Designing a minibinder for a phage tail tube protein

The surface this binder covers, on a tail tube protein from an unclassified Caudoviricetes phage, is made of strands, their adjoining loops and the sides of nearby helices. The binder, 77 residues long, meets it mainly with its first helix and its third and fourth strands.

Target sequence: MEKLRRIMIGEKTYPFKIDLNVLEMVQEKYGSVKAFERELFGWRYRKDAEGKQMYSSDGVPMIYIVEPAVTAVKMILPAAVMEGLQIEADEHNRQMEEITEDYILHNCNVPYMDLCVMLQEEFSRCFAAKK

Starting binder sequence: ESEEEIEKRVISILSFIGFDARLLYRPPDSPIYYFYAPDKGLLIRYDASTGEAEPARREDFESEELLERKLDELRRR

A model of the two together, with the target as the first chain:
């Protein structure tokens, strides 16, 4: 049995998973998985004074790299933890542990940039379509 | 944010846009990072002071010899 990745929330570790169920929720709430990706990883297309996307002479898009958006992290972290808990509950024929989004957000003790990397790595496992 | 953290994050972002890149060279005492994506033959310049990433230009390097040496070093890793 492959184990889910885990994250410390409060005094115990919780599983988390980003899968199609989580991506569906992201799409519903954010309007676009691609737009969410830009916010979670922290990048933007560069635009000229007229608002048009900038490309090099070779047709390569030019970008800005910025900090990951806290709003993206706050949205996906509880969804990923709840998905992980549901997977484990189903696997062991149990009811899912009752937990709230607010509890997860208030009690995640992982330093912010480490948290971002964990979520980015998990997202990458699901969304890396170019294999 | 450390140099290693910057490198990892930029590589992840470039991978999502379609470039499988590795750090090529960082000029000393500079916020500039040069990456290379071998499957595309693309040199990428990232400026940590502005956040801008764009294809690198040949005039960004002091000589063709320097560029080729760095590419050879990268291929051996």
């Amino acid at each position: 049995m492959e184990k889910l990745r885990r994250i410390m929330i409060g005094e115990k570790t919780y599983p988390f998973k980003i899968d199609l169920n989580v991506l569906e929720m992201v799409q519903e709430k954010y309007g676009s998985v691609k737009a969410f990706e830009r916010e979670l990883f922290g990048w933007r297309y560069r635009k000229d004074a007229e608002g048009k996307q900038m490309y090099s002479s070779d047709g390569v898009p030019m970008i800005y790299i910025v900090e990951p958006a806290v709003t993206a992290v706050k949205m996906i972290l509880p969804a990923a933890v709840m998905e992980g808990l549901q997977i484990e509950a189903d696997e062991h024929n149990r009811q899912m542990e009752e937990i709230t989004e607010d509890y997860i957000l208030h009690n995640c003790n992982v330093p912010y940039m480490d948290l971002c990397v964990m979520l980015q790595e998990e997202f990458s496992r699901c969304f890396a379509a170019k294999k | 944010e450390s140099e290693e953290e910057i490198e990892k994050r930029v590589i992840s972002i470039l991978s999502f846009i379609g470039f499988d890149a590795r750090l090529l060279y960082r000029p000393p005492d500079s916020p500039i990072y040069y990456f290379y994506a071998p499957d595309k033959g693309l040199l990428i310049r990232y400026d940590a002071s502005t956040g801008e990433a764009e294809p690198a230009r040949r005039e960004d390097f002091e000589s063709e010899e320097l560029l080729e040496r760095k590419l050879d070093e990268l291929r051996r890793r």

Every structure and outcome here is a computer prediction, with nothing measured. Each variant is made from, and compared with, the best design so far, called the working design.

1. Q: What happens with phenylalanine in place of the binder's Leu42 and methionine in place of Gly51? A: The variant is less likely to bind, by the model, and is dropped. In the starting design, Leu42 rests on the target's Val60, and Gly51 forms a backbone hydrogen bond with the target's Ile65. The variant has no reliable pose. Added bulk may crowd either site, but the substitutions cannot be judged separately.

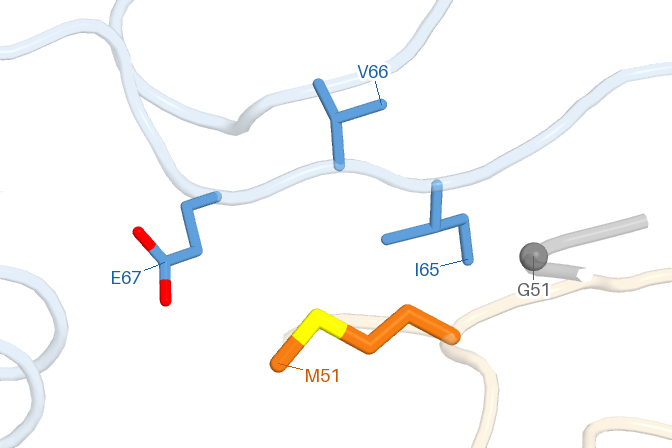
Methionine in place of Gly51 near the target's Ile65, Val66 and Glu67, with the old residue gray, the new one orange and the target blue. Each close-up shows one of several predicted models, with close polar atoms joined by dashes; the text goes by what most predictions agree on, which may be fewer bonds.

2. Q: How does the binder fare with glycine in place of Val10 and aspartate in place of Glu52? A: Predicted affinity decreases, so the starting design stays. Val10 touches the target's Ile65, while Glu52 lies against the target's Arg46 and Tyr64 and forms a salt bridge with the arginine. The model cannot place the variant with confidence. Both substitutions shorten the residue, and glycine can also loosen a helix, so either could be responsible.

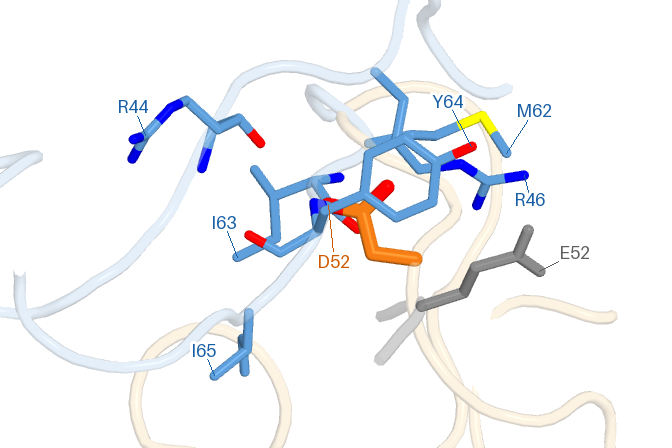
Aspartate in place of Glu52, overlaid on the working design's pose, near the target's Arg46 and Tyr64.

3. Q: What about isoleucine in place of Glu52, on its own? A: This is a poorer predicted binder and is set aside. No dependable pose emerges to show what becomes of the contacts with the target's Arg46 and Tyr64. Isoleucine branches next to the backbone and may lack the reach and flexibility to lie along those side chains.

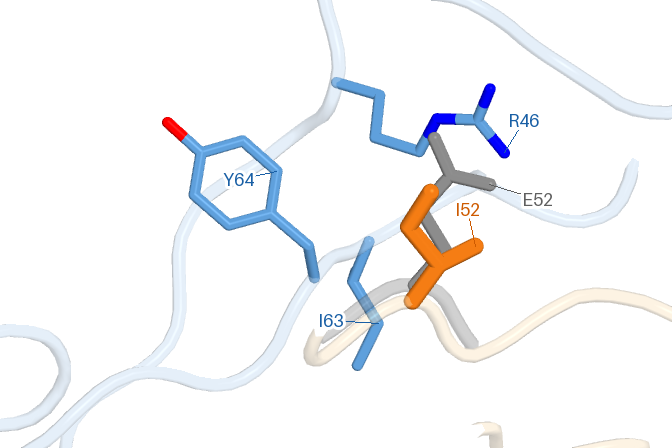
Isoleucine in place of Glu52, with the target's Arg46, Ile63 and Tyr64.

4. Q: And alanine in place of Val10? A: The variant comes out behind in the prediction, and valine stays. Again the pose is uncertain. Since alanine suits helices well, the likelier cause is that its methyl group is too small to cover the target's Ile65 as valine does.

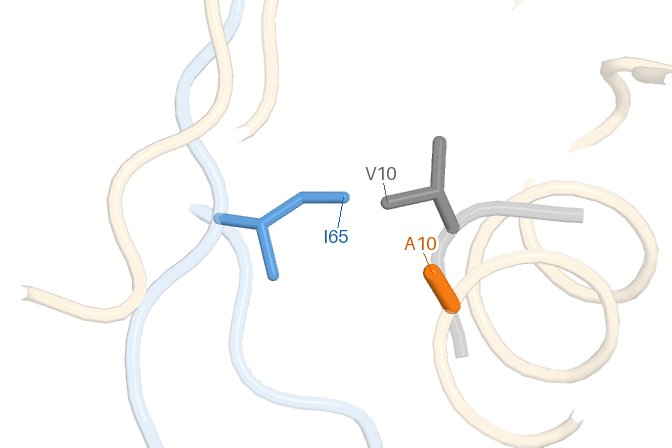
Alanine in place of Val10, beside the target's Ile65.

5. Q: What does aspartate in place of the binder's Lys40 do? A: Predicted affinity is about the same, and the substitution is not kept. Neither residue makes lasting contact with the target from this loop, which probably explains why reversing the charge matters so little.

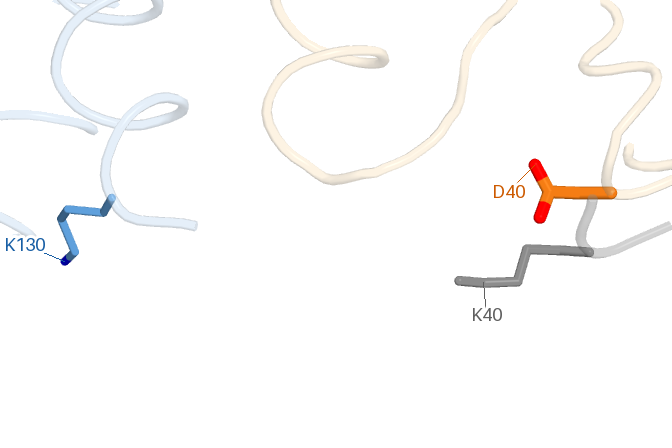
Aspartate in place of Lys40, shown with the target's Lys130.

6. Q: What follows from alanine in place of Ser12, glutamine in place of Phe16 and phenylalanine in place of Tyr46? A: The variant is expected to be a much stronger binder and becomes the working design. Ala12 packs against the target's Phe41, which serine only grazed. Gln16 gives up phenylalanine's contact with the target's Ser124, keeps those with Glu37 and Phe41, and adds a hydrogen bond to Trp43. Phe46 sits on the target's Ile65, as tyrosine did. Elsewhere, the binder's Glu1 meets the target's Met113, and its Arg9, already hydrogen-bonded to the backbone of Val66, also bonds to that of Phe41. A closer fit around this aromatic patch plausibly helps, though no single substitution can take the credit.

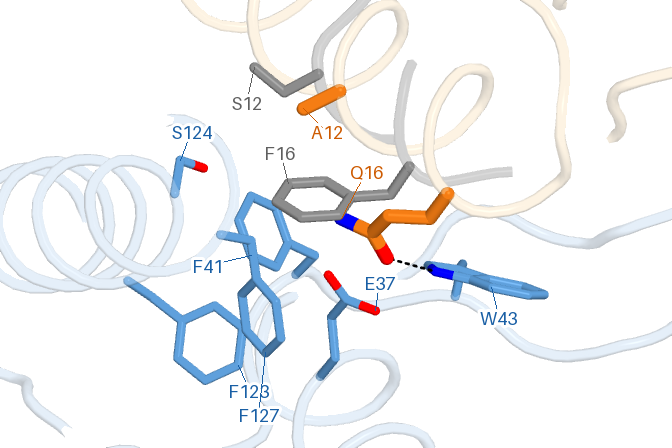
Glutamine in place of Phe16 and alanine in place of Ser12, near the target's Glu37, Phe41 and Trp43.

7. Q: What happens with asparagine in place of Gln16? A: Predicted affinity falls sharply, so glutamine remains. Asparagine still touches the target's Glu37 and Phe41, but its hydrogen bond goes to Glu37 instead of Trp43, and the binder's Glu1 leaves the target's Met113. The amide is the same, one carbon closer to the backbone, which suggests that reaching Trp43 matters.

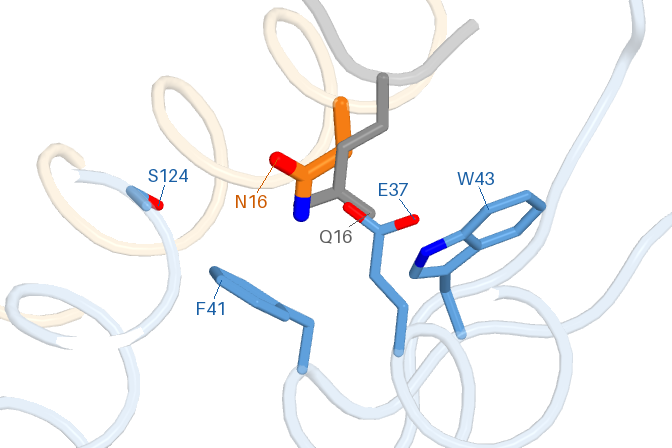
Asparagine in place of Gln16, with the target's Glu37, Phe41 and Trp43.

8. Q: How does glycine in place of Pro55 fare? A: It is a better predicted binder and is carried forward. Proline rests on the target's Ser56 and Val60, whereas glycine makes a backbone hydrogen bond to Ser56. The binder also gains packing between its Glu5 and the target's Val117, its Ile17 and Pro61, and its Leu42 and Asp58. Removing proline's ring frees a backbone NH and adds flexibility, which may let the strand settle against the target's loop.

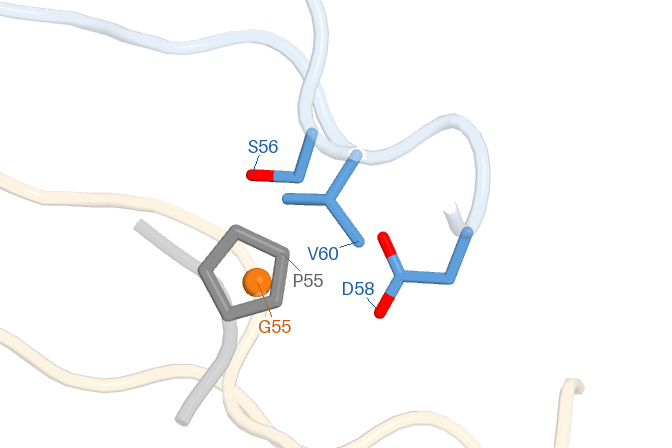
Glycine in place of Pro55, beside the target's Ser56, Asp58 and Val60.

9. Q: What comes of methionine in place of Glu5 and tyrosine in place of Ile13? A: The variant is far less likely to bind, by the model, and is discarded. Glu5 touches the target's Val117 and sits near the like-charged Asp114, while Ile13 nestles among the target's Phe41, Trp43 and Ile65. No trustworthy pose results. Tyrosine may be too large for that hydrophobic pocket, although methionine could contribute.

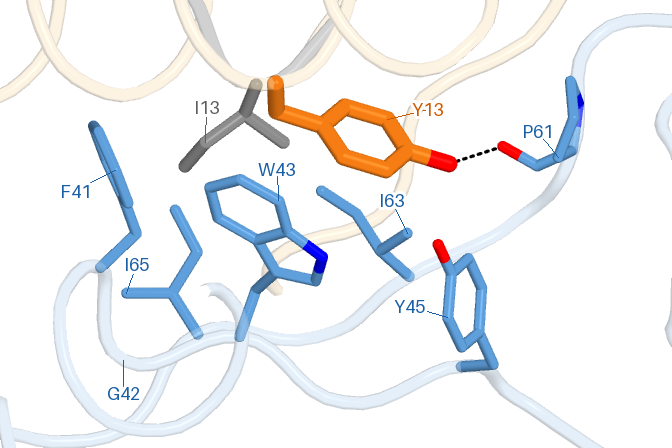
Tyrosine in place of Ile13, among the target's Phe41, Trp43 and Ile65.

10. Q: What about glutamine in place of Glu5 and asparagine in place of Leu42? A: Predicted affinity increases, and this becomes the working design. Gln5 keeps the contact with the target's Val117 and replaces the charge repulsion at Asp114 with a hydrogen bond. Asn42 stays on the target's Val60 and hydrogen-bonds to Asp58, which leucine merely touched. Neutral amides can donate hydrogen bonds to acidic residues, so either or both may account for the gain.

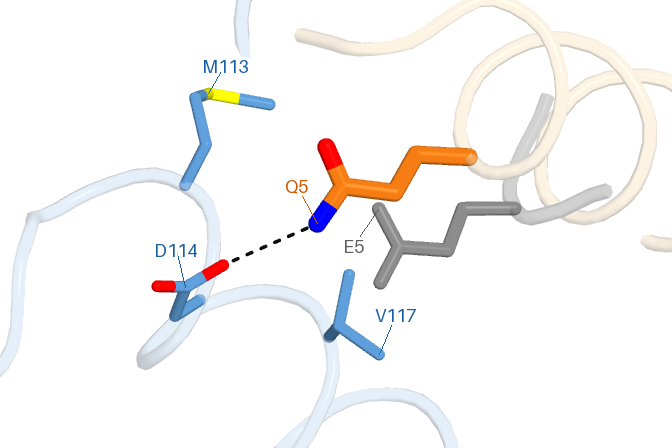
Glutamine in place of Glu5, with the target's Met113, Asp114 and Val117.

11. Q: What is the effect of lysine in place of Ala12 and methionine in place of Glu54? A: The variant comes out level in the prediction, and the working design stands. Lys12 lies on the target's Phe41, as alanine does. Met54 keeps the contact with the target's Met62 but cannot form the salt bridge to Arg46, and the binder's Ala53 loses its backbone hydrogen bond to that arginine. These polar contacts seem dispensable, unless the substitutions offset each other.

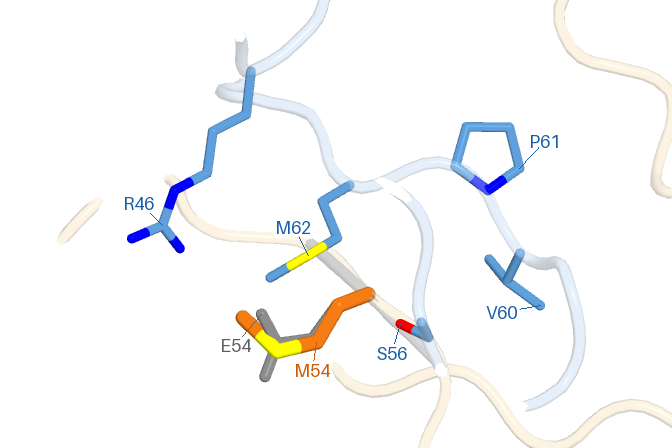
Methionine in place of Glu54, near the target's Arg46 and Met62.

12. Q: How does the binder do with glutamate in place of Gln16, lysine in place of Asn42 and glutamine in place of Glu54? A: It is expected to be a weaker binder, and none of these is kept. Glu16 loses the hydrogen bond to the target's Trp43 and brings a negative charge close to Glu37. Lys42 bonds to the backbone of the target's Asp58 and still touches Val60. Gln54 stays on the target's Met62 without the Arg46 salt bridge, while the binder's Lys8 gains one with the target's Glu121. Position 16 is the likeliest culprit, since variant 11 also loses the Arg46 bridge with little net effect.

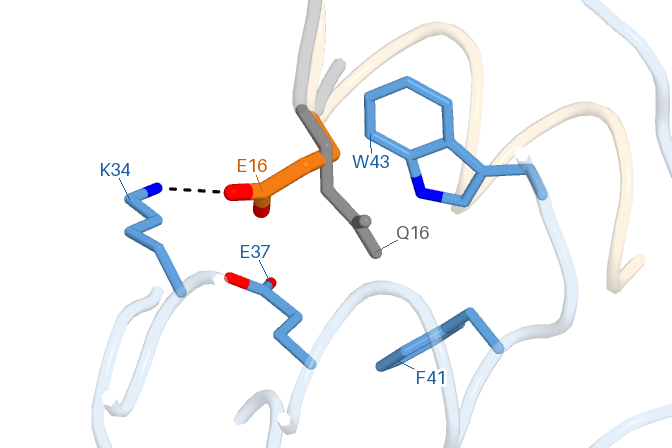
Glutamate in place of Gln16, with the target's Glu37, Phe41 and Trp43.

13. Q: What happens with leucine in place of Arg9, lysine in place of Ala12 and methionine in place of Leu43? A: Predicted affinity decreases, leaving the working design unchanged. Arg9 hydrogen-bonds to the target's backbone at Phe41 and Val66 and leans on Pro68, but leucine only brushes Phe41, Ile65 and Gln120. Lys12 still rests on Phe41, and position 43 hardly meets the target's Asp58 either way. The binder's Gln5 also loses Asp114 and Val117, and its Val10 loses Ile65. Without arginine, the helix may be less well anchored.

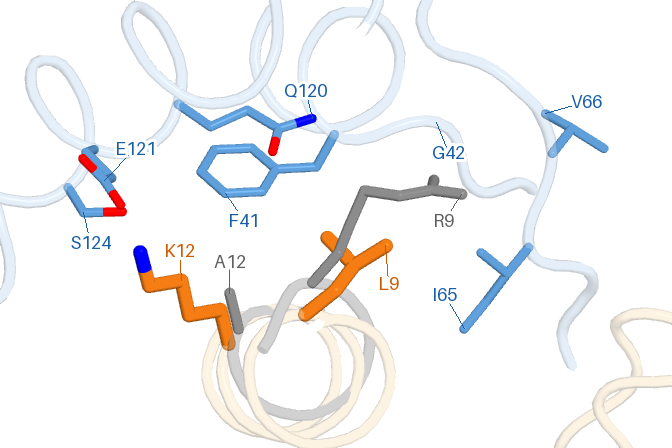
Leucine in place of Arg9 and lysine in place of Ala12, near the target's Phe41, Ile65, Val66 and Gln120.

14. Q: What about tyrosine in place of Arg9, leucine in place of Ile17 and tyrosine in place of Phe46? A: This is a much poorer predicted binder and is dropped. Tyr9 retains the hydrogen bonds to the target's backbone but trades Pro68 for Phe41, Ile65 and Gln120. Leu17 keeps the target's Trp43 and exchanges Pro61 for Tyr45 and Ile63. Tyr46 still touches the target's Ile65, while the binder's Gln5 slips off Val117. With so much preserved, the contacts do not explain the size of the loss.

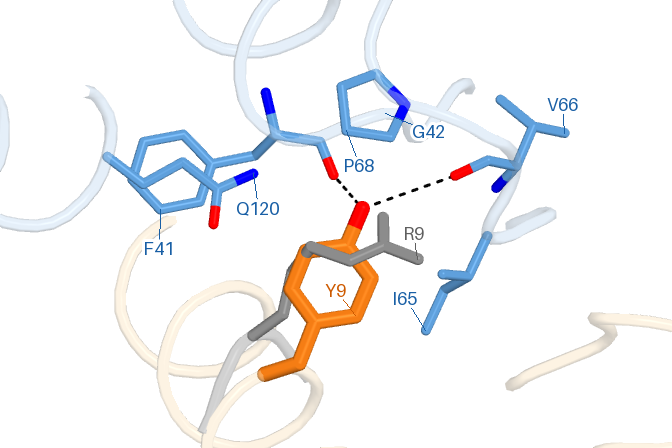
Tyrosine in place of Arg9, with the target's Phe41, Val66, Pro68 and Gln120.

15. Q: What follows from phenylalanine in place of Ile13, valine in place of Phe19 and leucine in place of Ile44? A: The variant comes out far behind in the prediction and is not retained. In the working design, Ile13 fills the target's hydrophobic pocket, Phe19 covers its Val60 and Pro61, and Ile44 touches Val60. The model finds no convincing pose for the variant. As in variant 9, a ring at position 13 may not fit, though reshaping the cover over Val60 could also hurt.

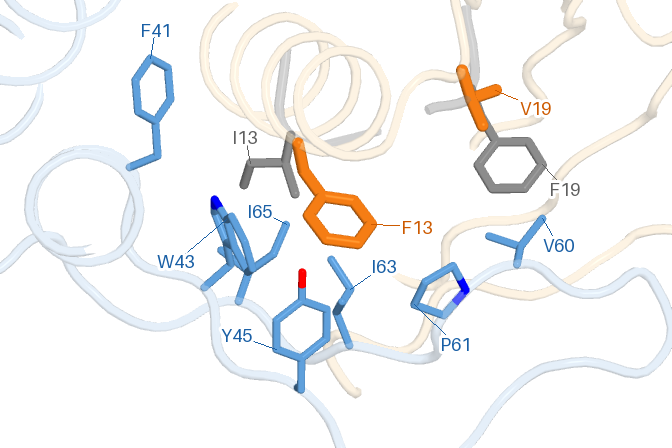
Phenylalanine in place of Ile13 and valine in place of Phe19, near the target's Phe41, Trp43, Val60, Pro61 and Ile65.

16. Q: How does the binder fare with tyrosine in place of both Phe46 and Ala53? A: It is much less likely to bind, by the model, so both substitutions are left behind. Phe46 touches the target's Ile65, while Ala53 packs against the target's Ile63 and hydrogen-bonds through its backbone to Ile63 and Arg46. The variant's pose is unresolved. Tyr46 is compatible with a pose in other designs, so suspicion falls on Tyr53, whose bulk may push the paired strands apart.

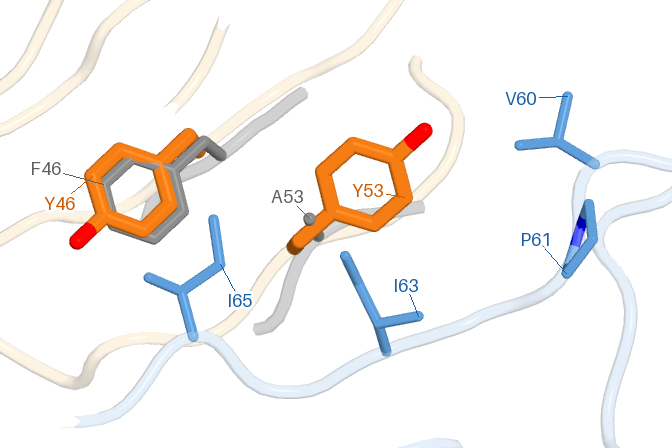
Tyrosine in place of Ala53 and of Phe46, near the target's Ile63 and Ile65.

17. Q: What comes of methionine in place of Arg9, glutamine in place of Phe19 and phenylalanine in place of Gly55? A: Predicted affinity drops steeply, and the working design holds. Met9 touches the target's Met113 but loses arginine's hydrogen bonds. Gln19 keeps the target's Val60 without Pro61, and Phe55 packs on Ser56 and Val60, much as proline did, without glycine's hydrogen bond. The binder's Gln16 gains packing on Trp43 and its Ile17 shifts from Pro61 to Ile63, while Gln5 leaves Val117 and Asn42 loses its bond to Asp58. The damage may be spread over both helix and loop contacts.

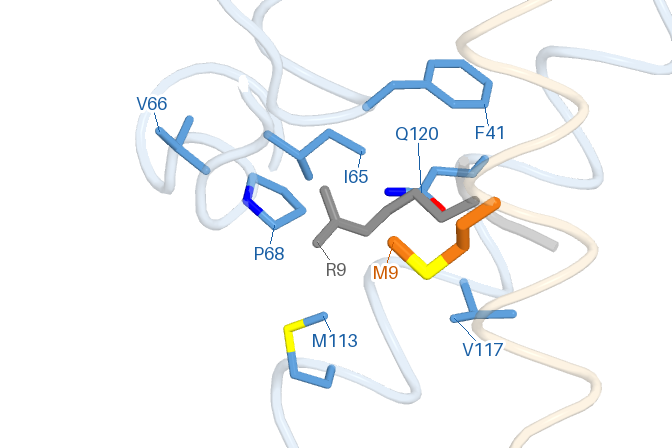
Methionine in place of Arg9, with the target's Phe41, Val66, Pro68 and Met113.

18. Q: What does methionine in place of Glu52 do? A: The variant is about as likely to bind, by the model, and glutamate is retained. Methionine still lies along the target's Arg46 and Tyr64, although the salt bridge goes, along with the binder's Ala53 bond to Arg46 and its Glu54 contact with Met62. Set beside the earlier aspartate and isoleucine variants, this suggests that a long, flexible side chain matters more here than charge.

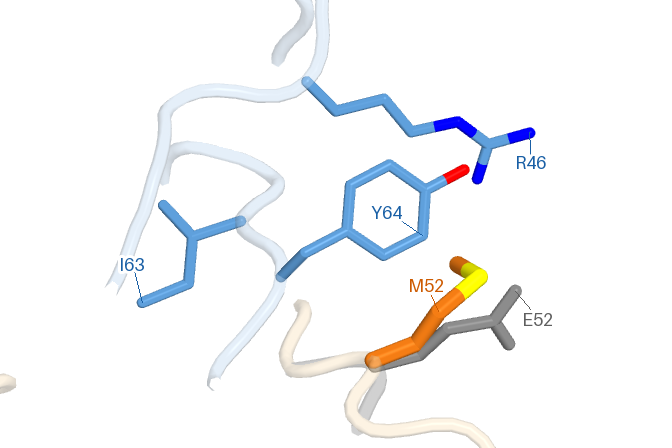
Methionine in place of Glu52, beside the target's Arg46, Ile63 and Tyr64.

The best design overall is variant 10, a far better predicted binder than the start, with a confidently modelled interface. It carries Ala12, Gln16 and Phe46 from variant 6, Gly55 from variant 8, and its own Gln5 and Asn42.

Final binder sequence: ESEEQIEKRVIAILSQIGFDARLLYRPPDSPIYYFYAPDKGNLIRFDASTGEAEGARREDFESEELLERKLDELRRR

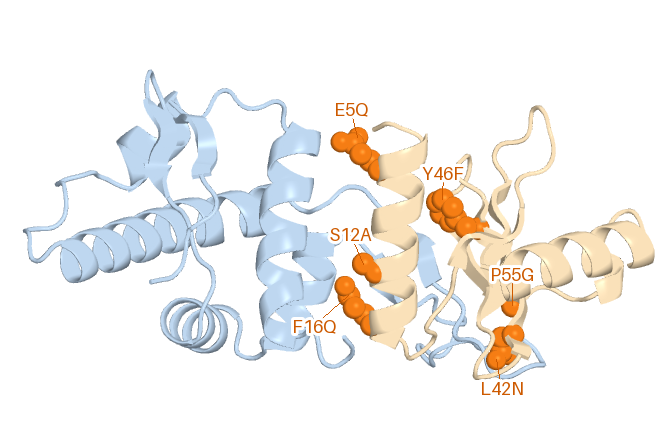
The whole final complex, with the target pale blue, the binder pale orange and side chains that differ from the start as orange spheres.

For this target, the predictions favor aliphatic side chains at binder positions 10 and 13, with Ala12 and Ile17 nearby, covering the target's Phe41, Trp43 and Ile65. They favor glutamine at 16 to reach Trp43, and arginine at 9 to hold the target's backbone, though Arg9 is only ever replaced alongside other residues. Neutral amides at 5 and 42, introduced together, suit the target's Asp114 and Asp58, while the binder's Phe19 and Ile44 cover Val60.

Along the fourth strand, the predictions favor small residues at 51 and 53 for backbone pairing with the target's Ile65 and Ile63, a long, flexible side chain at 52, and glycine at 55. The salt bridges to the target's Arg46 appear individually optional. They argue against shrinking Val10 or shortening Gln16 and, less certainly because those substitutions come in combinations, against rings at 13 or 53 and acidic side chains facing the target's Glu37 or Asp114.